Student: The target is a PqqD family protein from Nocardioides, possibly just one domain: MTTTARVRRLPVIDEYVEDGRSAVLVEGHALTLSEIATYVLSCLGEEWSAYDALVATVEAEVGAPAEGSTSEALEQVLRDLAGHRLVELDDSPVG

The starting binder is a nanobody, numbered sequentially along its chain: QVQLQESGGGLVQAGGSLRLSCAASGNISRFLLMGWYRQAPGKEREFVAAIFRQGDAFYADSVKGRFTISRDNAKNTVYLQMNSLKPEDTAVYYCASKINNYWGQGTQVTVSS

Here is the predicted structure of the unmutated complex.
């Protein structure tokens, strides 16, 4: 992620939590999210947020993973969420 | 409205162990993430450990391998087992649901050399 990267939550039709995980209906398919993905979504609104600010928030609240860095783990979570159209990433140079 | 109350703090020799408990007045099973934070005099409050509802746990690097967080949703209680304590672990320890802004009053842990 670049230093100007931004992220936002996209609208979902239905979301509920079961056993610490979120289940959502996306494009007609049910999807169960991991607890960390559920948490990351809860940190986001539909307005753009700076990626670096999100990293700082996650690290302050849940620390770092046993392997790798918080930034690496968060980037993977966000790319997975974007692939499911739950978030939007903007990693473009500021125009 | 949820109230959190920590207990189990005290004075312990370096190398010793303590187990902190956090009793909640309400149903914590709805809280996705519960955690322990600590604040030493003159320092900012820092993350110690967190546990998700299903039991996935995360730790600050400074406590990995020494501290274990656990959660009993049926008893509305969160625990922190602290082993191999060091003087640097001296702080007030807080139980929290930081996302929901629920914090306990804190319990003092003092580790003497």

Where does it sit?

Tutor: Against the target's helical residues E35 to C43 and A60 to V62, and the loop at D19. Every structure and outcome here is computed, with nothing measured. Replacements are always in the binder, and each mutant is built on and compared with the incumbent, the best design so far.

Student: In CDR1, L33 touches target Y39 and V62. In CDR2, Q54 contacts target D19 and E35, and D56 lies near E35. How well does L33V/Q54K/D56Y bind?

Tutor: Probably less well. No reliable pose emerges, so contacts cannot explain why.

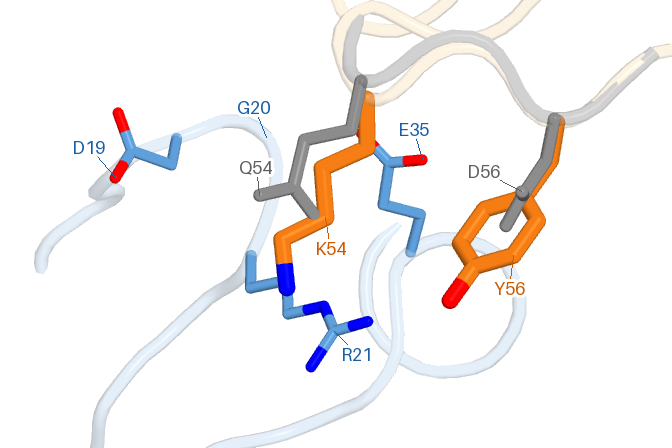
Q54K/D56Y overlaid on the earlier pose near D19 and E35, with old side chains gray, new ones orange and target residues blue. These views use one predicted model apiece and draw its polar contacts as dashes; some don't hold up in repeat predictions, and the text doesn't count them.

Student: R53 touches target G20, and CDR3's I99 touches target Y39. Is R53H/D56Y/I99L a gain-of-binding mutant?

Tutor: No, it is predicted to lose binding. Its placement is uncertain, although it removes a like charge beside target E35.

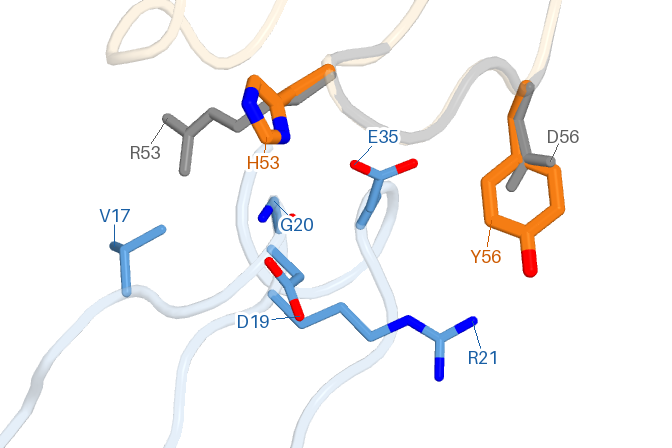
R53H/D56Y overlaid on the earlier pose near target G20 and E35.

Student: F52 rests against target E35, I36 and Y39. Does L33S/F52Y/D56S weaken or strengthen association?

Tutor: The model has it weakening, with no dependable pose. Two added hydroxyls may suit the greasy patch around target Y39 poorly.

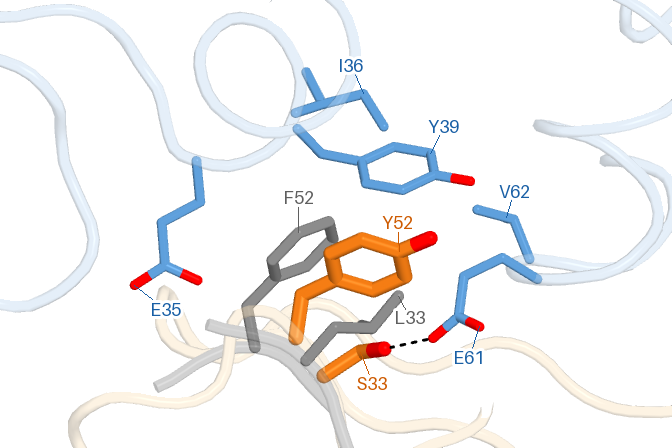
F52Y/L33S beside target I36, Y39 and V62.

Student: F52M/Q54H alters both residues packed against target E35. Better or worse?

Tutor: Worse, the prediction says. Without a settled pose, neither replacement can be singled out.

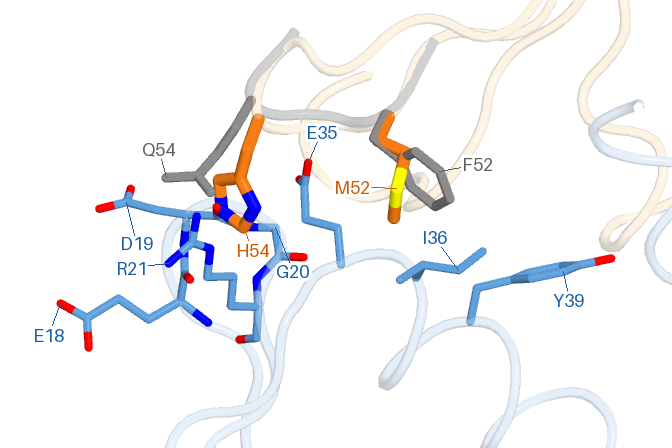
F52M/Q54H overlaid on the earlier pose near target D19, E35 and Y39.

Student: F52L/Q54K/I99R changes those two and I99, on target Y39. Does it attach better?

Tutor: Yes, it is expected to, and becomes the incumbent. R99 forms a salt bridge with target E61, hydrogen-bonds to S42 and touches C43. L52 gives up target I36, while K54 loses the hydrogen bond to D19 but stays near both acids. Added positive charge plausibly suits this acidic surface, though the three share the credit.

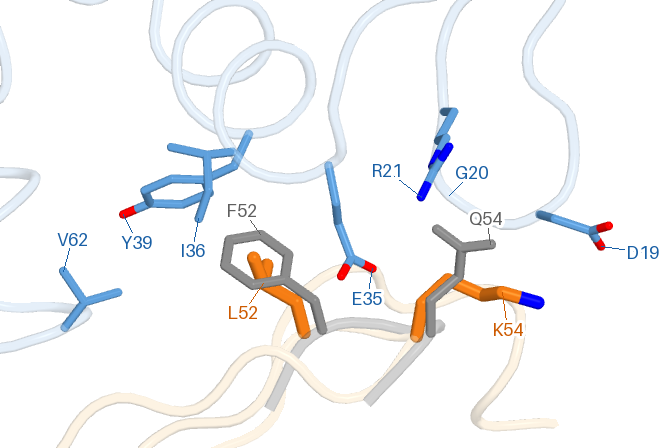
Q54K/F52L beside target D19, E35 and Y39.

Student: L52 touches target E35 and Y39, and D56 still neighbors E35. Does L52F/D56N raise, lower or preserve binding?

Tutor: It lowers predicted binding and leaves the pose unresolved. Neutralizing D56 does not suffice with phenylalanine restored.

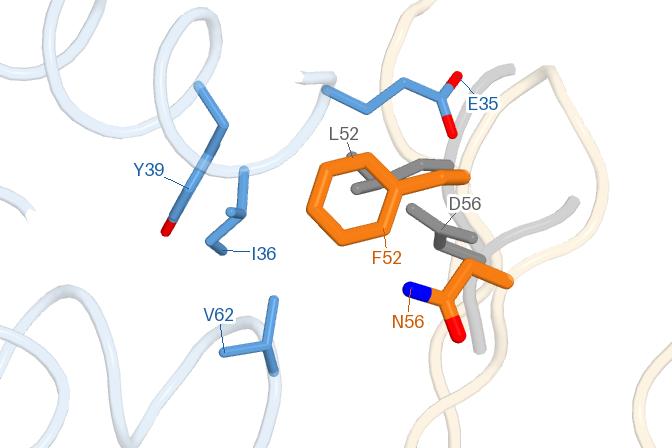
L52F/D56N beside target E35, I36 and Y39.

Student: L52S/D56E/R99K also alters the arginine bridging target S42 and E61. How does it bind?

Tutor: Probably far less well, with no convincing pose. Serine offers little packing, glutamate keeps the like charge, and lysine has fewer hydrogen-bonding options than arginine; any could matter.

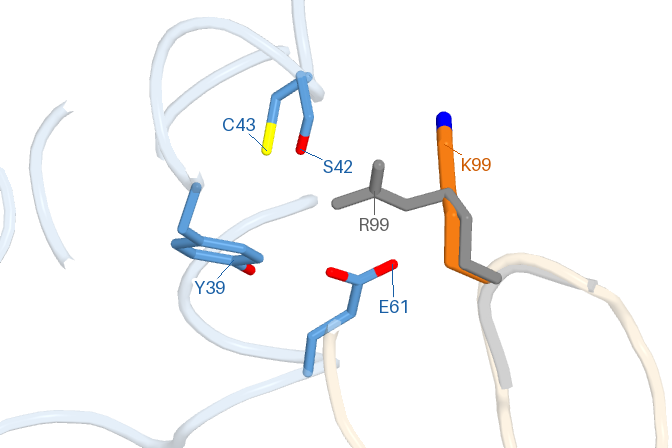
R99K overlaid on the earlier pose near target S42 and E61.

Student: L33 touches target Y39, E61 and V62, and F58 touches V62. Does L33F/F58V gain binding?

Tutor: No, a large loss is predicted, and no pose is trustworthy. Position 33 may be crowded while 58 loses reach.

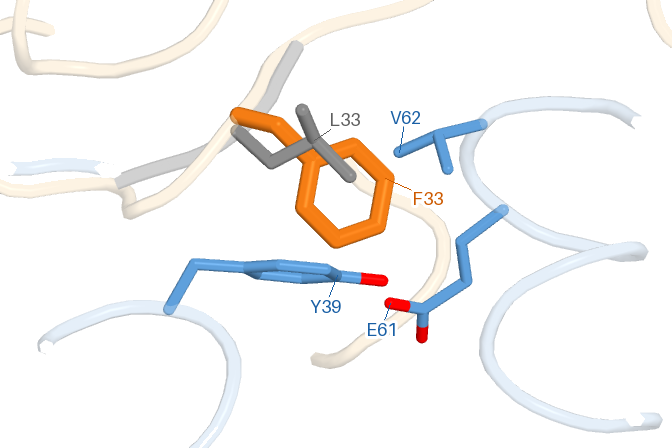
L33F overlaid on the earlier pose near target Y39, E61 and V62.

Student: Does F58Y alone, against target V62, weaken or strengthen association?

Tutor: It weakens it greatly in the model, leaving no firm pose. One hydroxyl is the only difference, suggesting this contact prefers a wholly nonpolar ring.

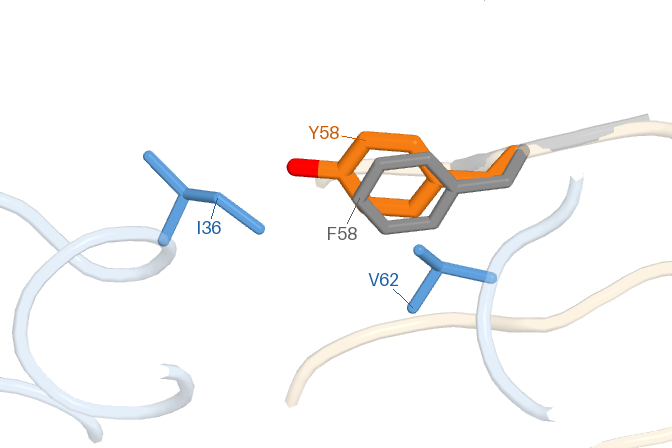
F58Y beside target I36 and V62.

Student: L32 touches target G20, T38 and Y39. Is binding better or worse when it changes alongside 52 and 58, in L32F/L52F/F58I?

Tutor: Much worse, by prediction. The placement is unreliable, so the cause stays open.

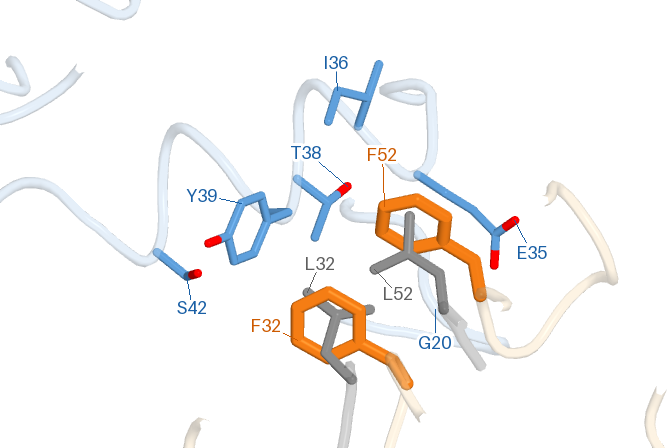
L32F/L52F beside target E35, T38 and Y39.

Student: K54 lies against target D19 and E35, and L33 against Y39, E61 and V62. Does L33V/K54Y attach better?

Tutor: Yes, it is computed to, and this pair carries forward. Y54 keeps the backbone hydrogen bond to target E35 and adds G20, while V33 touches only Y39. The ring may cover the loop better, and a positive charge at 54 appears dispensable.

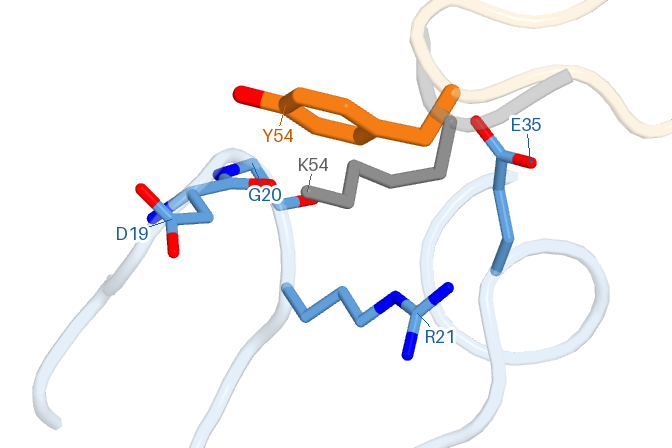
K54Y beside target D19, G20 and E35.

Student: D56 now touches target E35 and bonds to it through the backbone, despite their like charges. Does D56Y raise, lower or preserve binding?

Tutor: It raises predicted binding, giving a new incumbent. Y56 keeps that bond and also packs against target I36, likely trading repulsion for useful surface. Its earlier losses came with other replacements, on a different background.

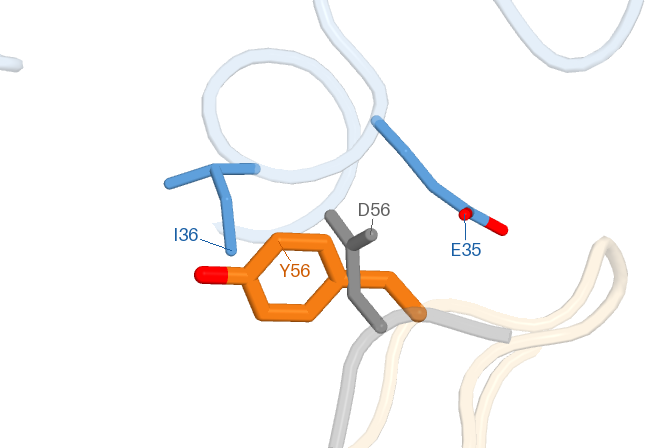
D56Y beside target E35 and I36.

Student: L32 now touches target Y39, L52 touches E35 and Y39, and F58 covers I36 and V62. How does L32I/L52F/F58L bind?

Tutor: Probably far less well, without a credible pose. Every change at 58 has accompanied a loss, hinting that its phenylalanine matters.

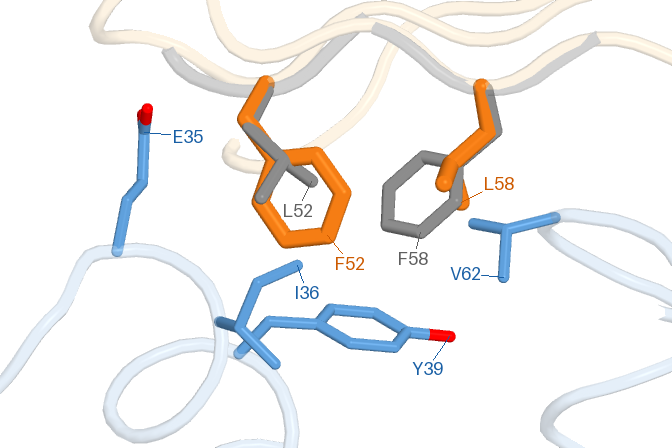
L52F/F58L overlaid on the earlier pose near target I36, Y39 and V62.

Student: L32 touches target Y39, G55 only grazes E35, and Y59 has no lasting contact. Does L32W/G55Q/Y59E gain binding?

Tutor: Yes, a gain is predicted, and it becomes the incumbent. W32 leaves target Y39 for V17, T38 and S42, Q55 makes a backbone hydrogen bond to E35, and E59 stays clear. The broad tryptophan ring may help, but its effect is not isolated.

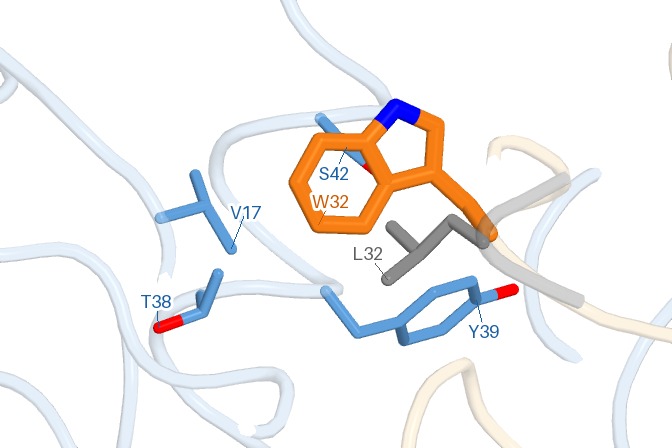
L32W beside target V17, T38 and S42.

Student: L52 now spans target E35, I36 and Y39, while Y54 touches D19 and bonds to E35. Does L52A/Y54G weaken or strengthen association?

Tutor: The model says it weakens it sharply. No pose is secure, perhaps because both replacements strip away packing surface.

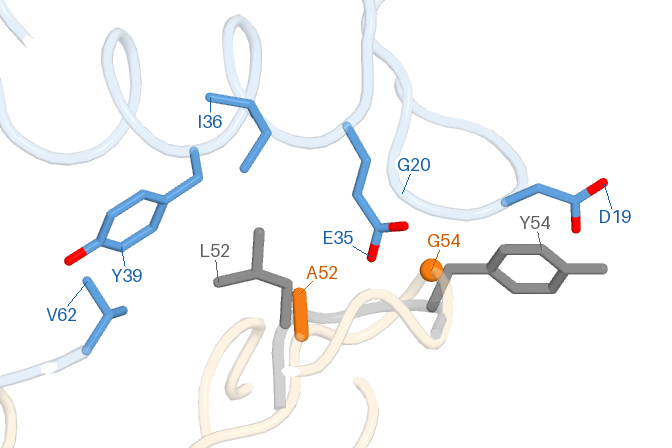
L52A/Y54G overlaid on the earlier pose near target D19, E35 and Y39.

Student: Y54L/Y56S swaps the rings on target D19 and on E35 and I36. Better or worse?

Tutor: Worse, in the prediction. L54 keeps its contacts and adds target R21. S56 gains a hydrogen bond to target E35 but loses I36, and binder Q55 loses its bond to E35. The new bond seems not to repay the lost packing.

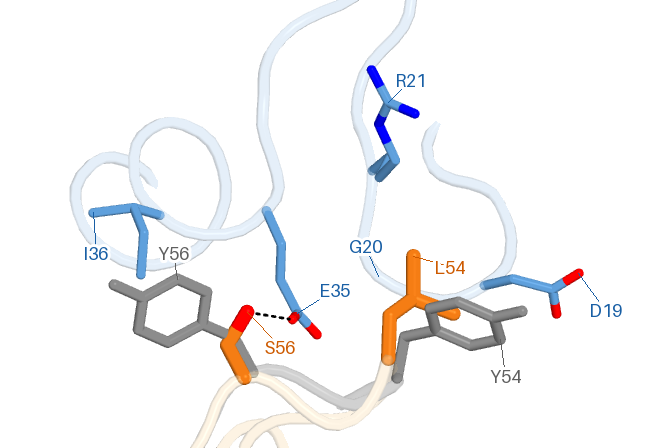
Y54L/Y56S beside target D19, R21, E35 and I36.

Student: R99 holds target S42, C43 and E61, and L52 lies on E35, I36 and Y39. Does L52F/R99K attach better?

Tutor: No, it is expected to attach far less well. F52 adds target V62, but K99 touches Y39 and bonds to E61 only through the backbone. Losing the salt bridge and the S42 bonds is the likelier cause.

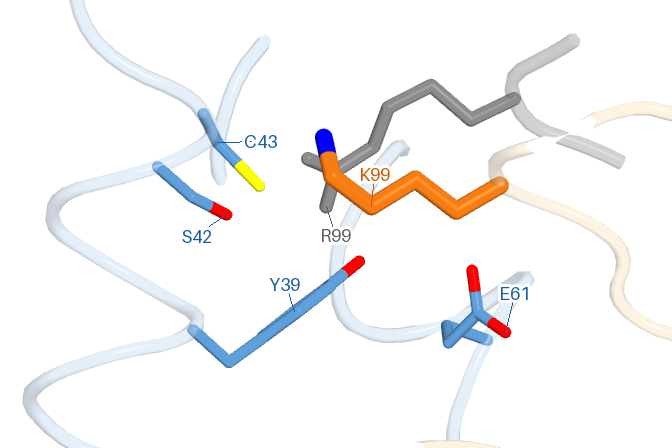
R99K beside target Y39, S42 and E61.

Student: Consider R99L alone, at that same S42 and E61 contact. Does it raise, lower or preserve binding?

Tutor: It lowers predicted binding greatly, with no clear pose. Leucine cannot make arginine's polar bonds, which supports their importance.

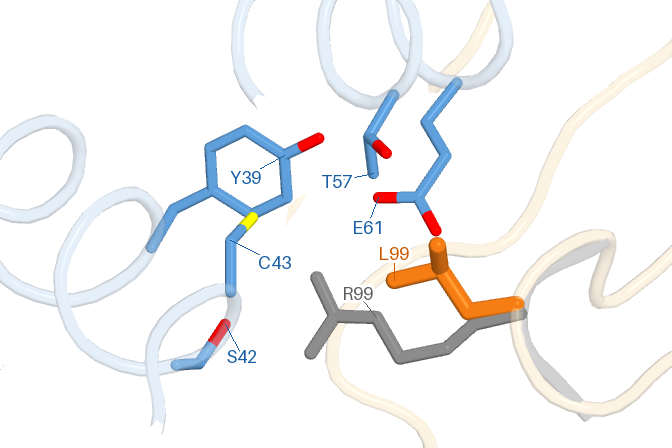
R99L overlaid on the earlier pose near target S42, C43 and E61.

Student: V33 touches target Y39 and E61. How well does V33S bind?

Tutor: Probably far less well, and its placement is doubtful. Serine presumably offers too little nonpolar surface to target Y39.

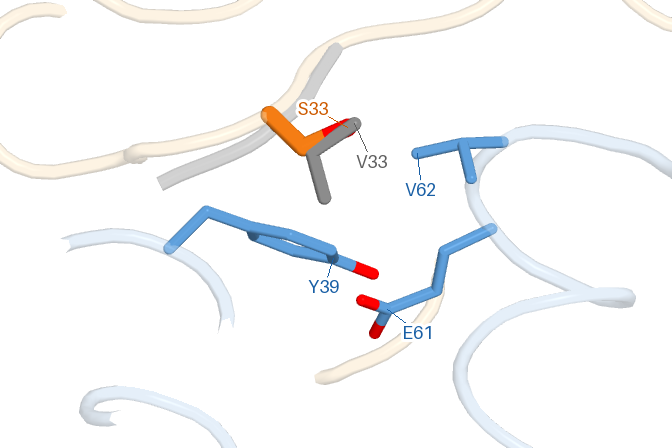
V33S beside target Y39, E61 and V62.

Student: Which design is best overall?

Tutor: The incumbent that arose with L32W/G55Q/Y59E: QVQLQESGGGLVQAGGSLRLSCAASGNISRFWVMGWYRQAPGKEREFVAAILRYQYAFEADSVKGRFTISRDNAKNTVYLQMNSLKPEDTAVYYCASKRNNYWGQGTQVTVSS

It carries L32W/L33V/F52L/Q54Y/G55Q/D56Y/Y59E/I99R, has a confidently modelled interface, and is predicted to bind far better than the start.

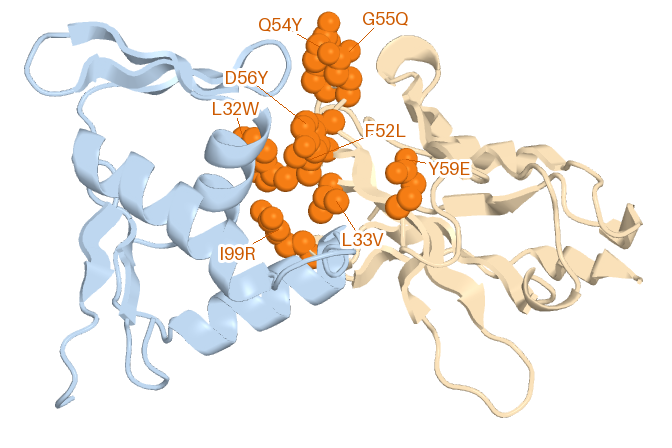
The final complex, target pale blue and binder pale orange, with side chains that differ from the start as orange spheres.

Student: What does this target want from a binder?

Tutor: The predictions favor arginine at 99, bridging target S42 and E61, and nonpolar cover for target I36, Y39 and V62: valine or leucine at 33, leucine at 52 and phenylalanine at 58. They favor tyrosine at 56, with the backbone of 54 to 56 bonding to target E35. Tyrosine at 54 and tryptophan at 32 also fare well, though only in combinations. Framework Y37 and F47 support the target's A60 to G63 stretch.

They disfavor an acid at 56, serine at 33, tyrosine at 58 and leucine at 99. Less certainly, they disfavor lysine at 99 and either tiny or aromatic side chains at 52.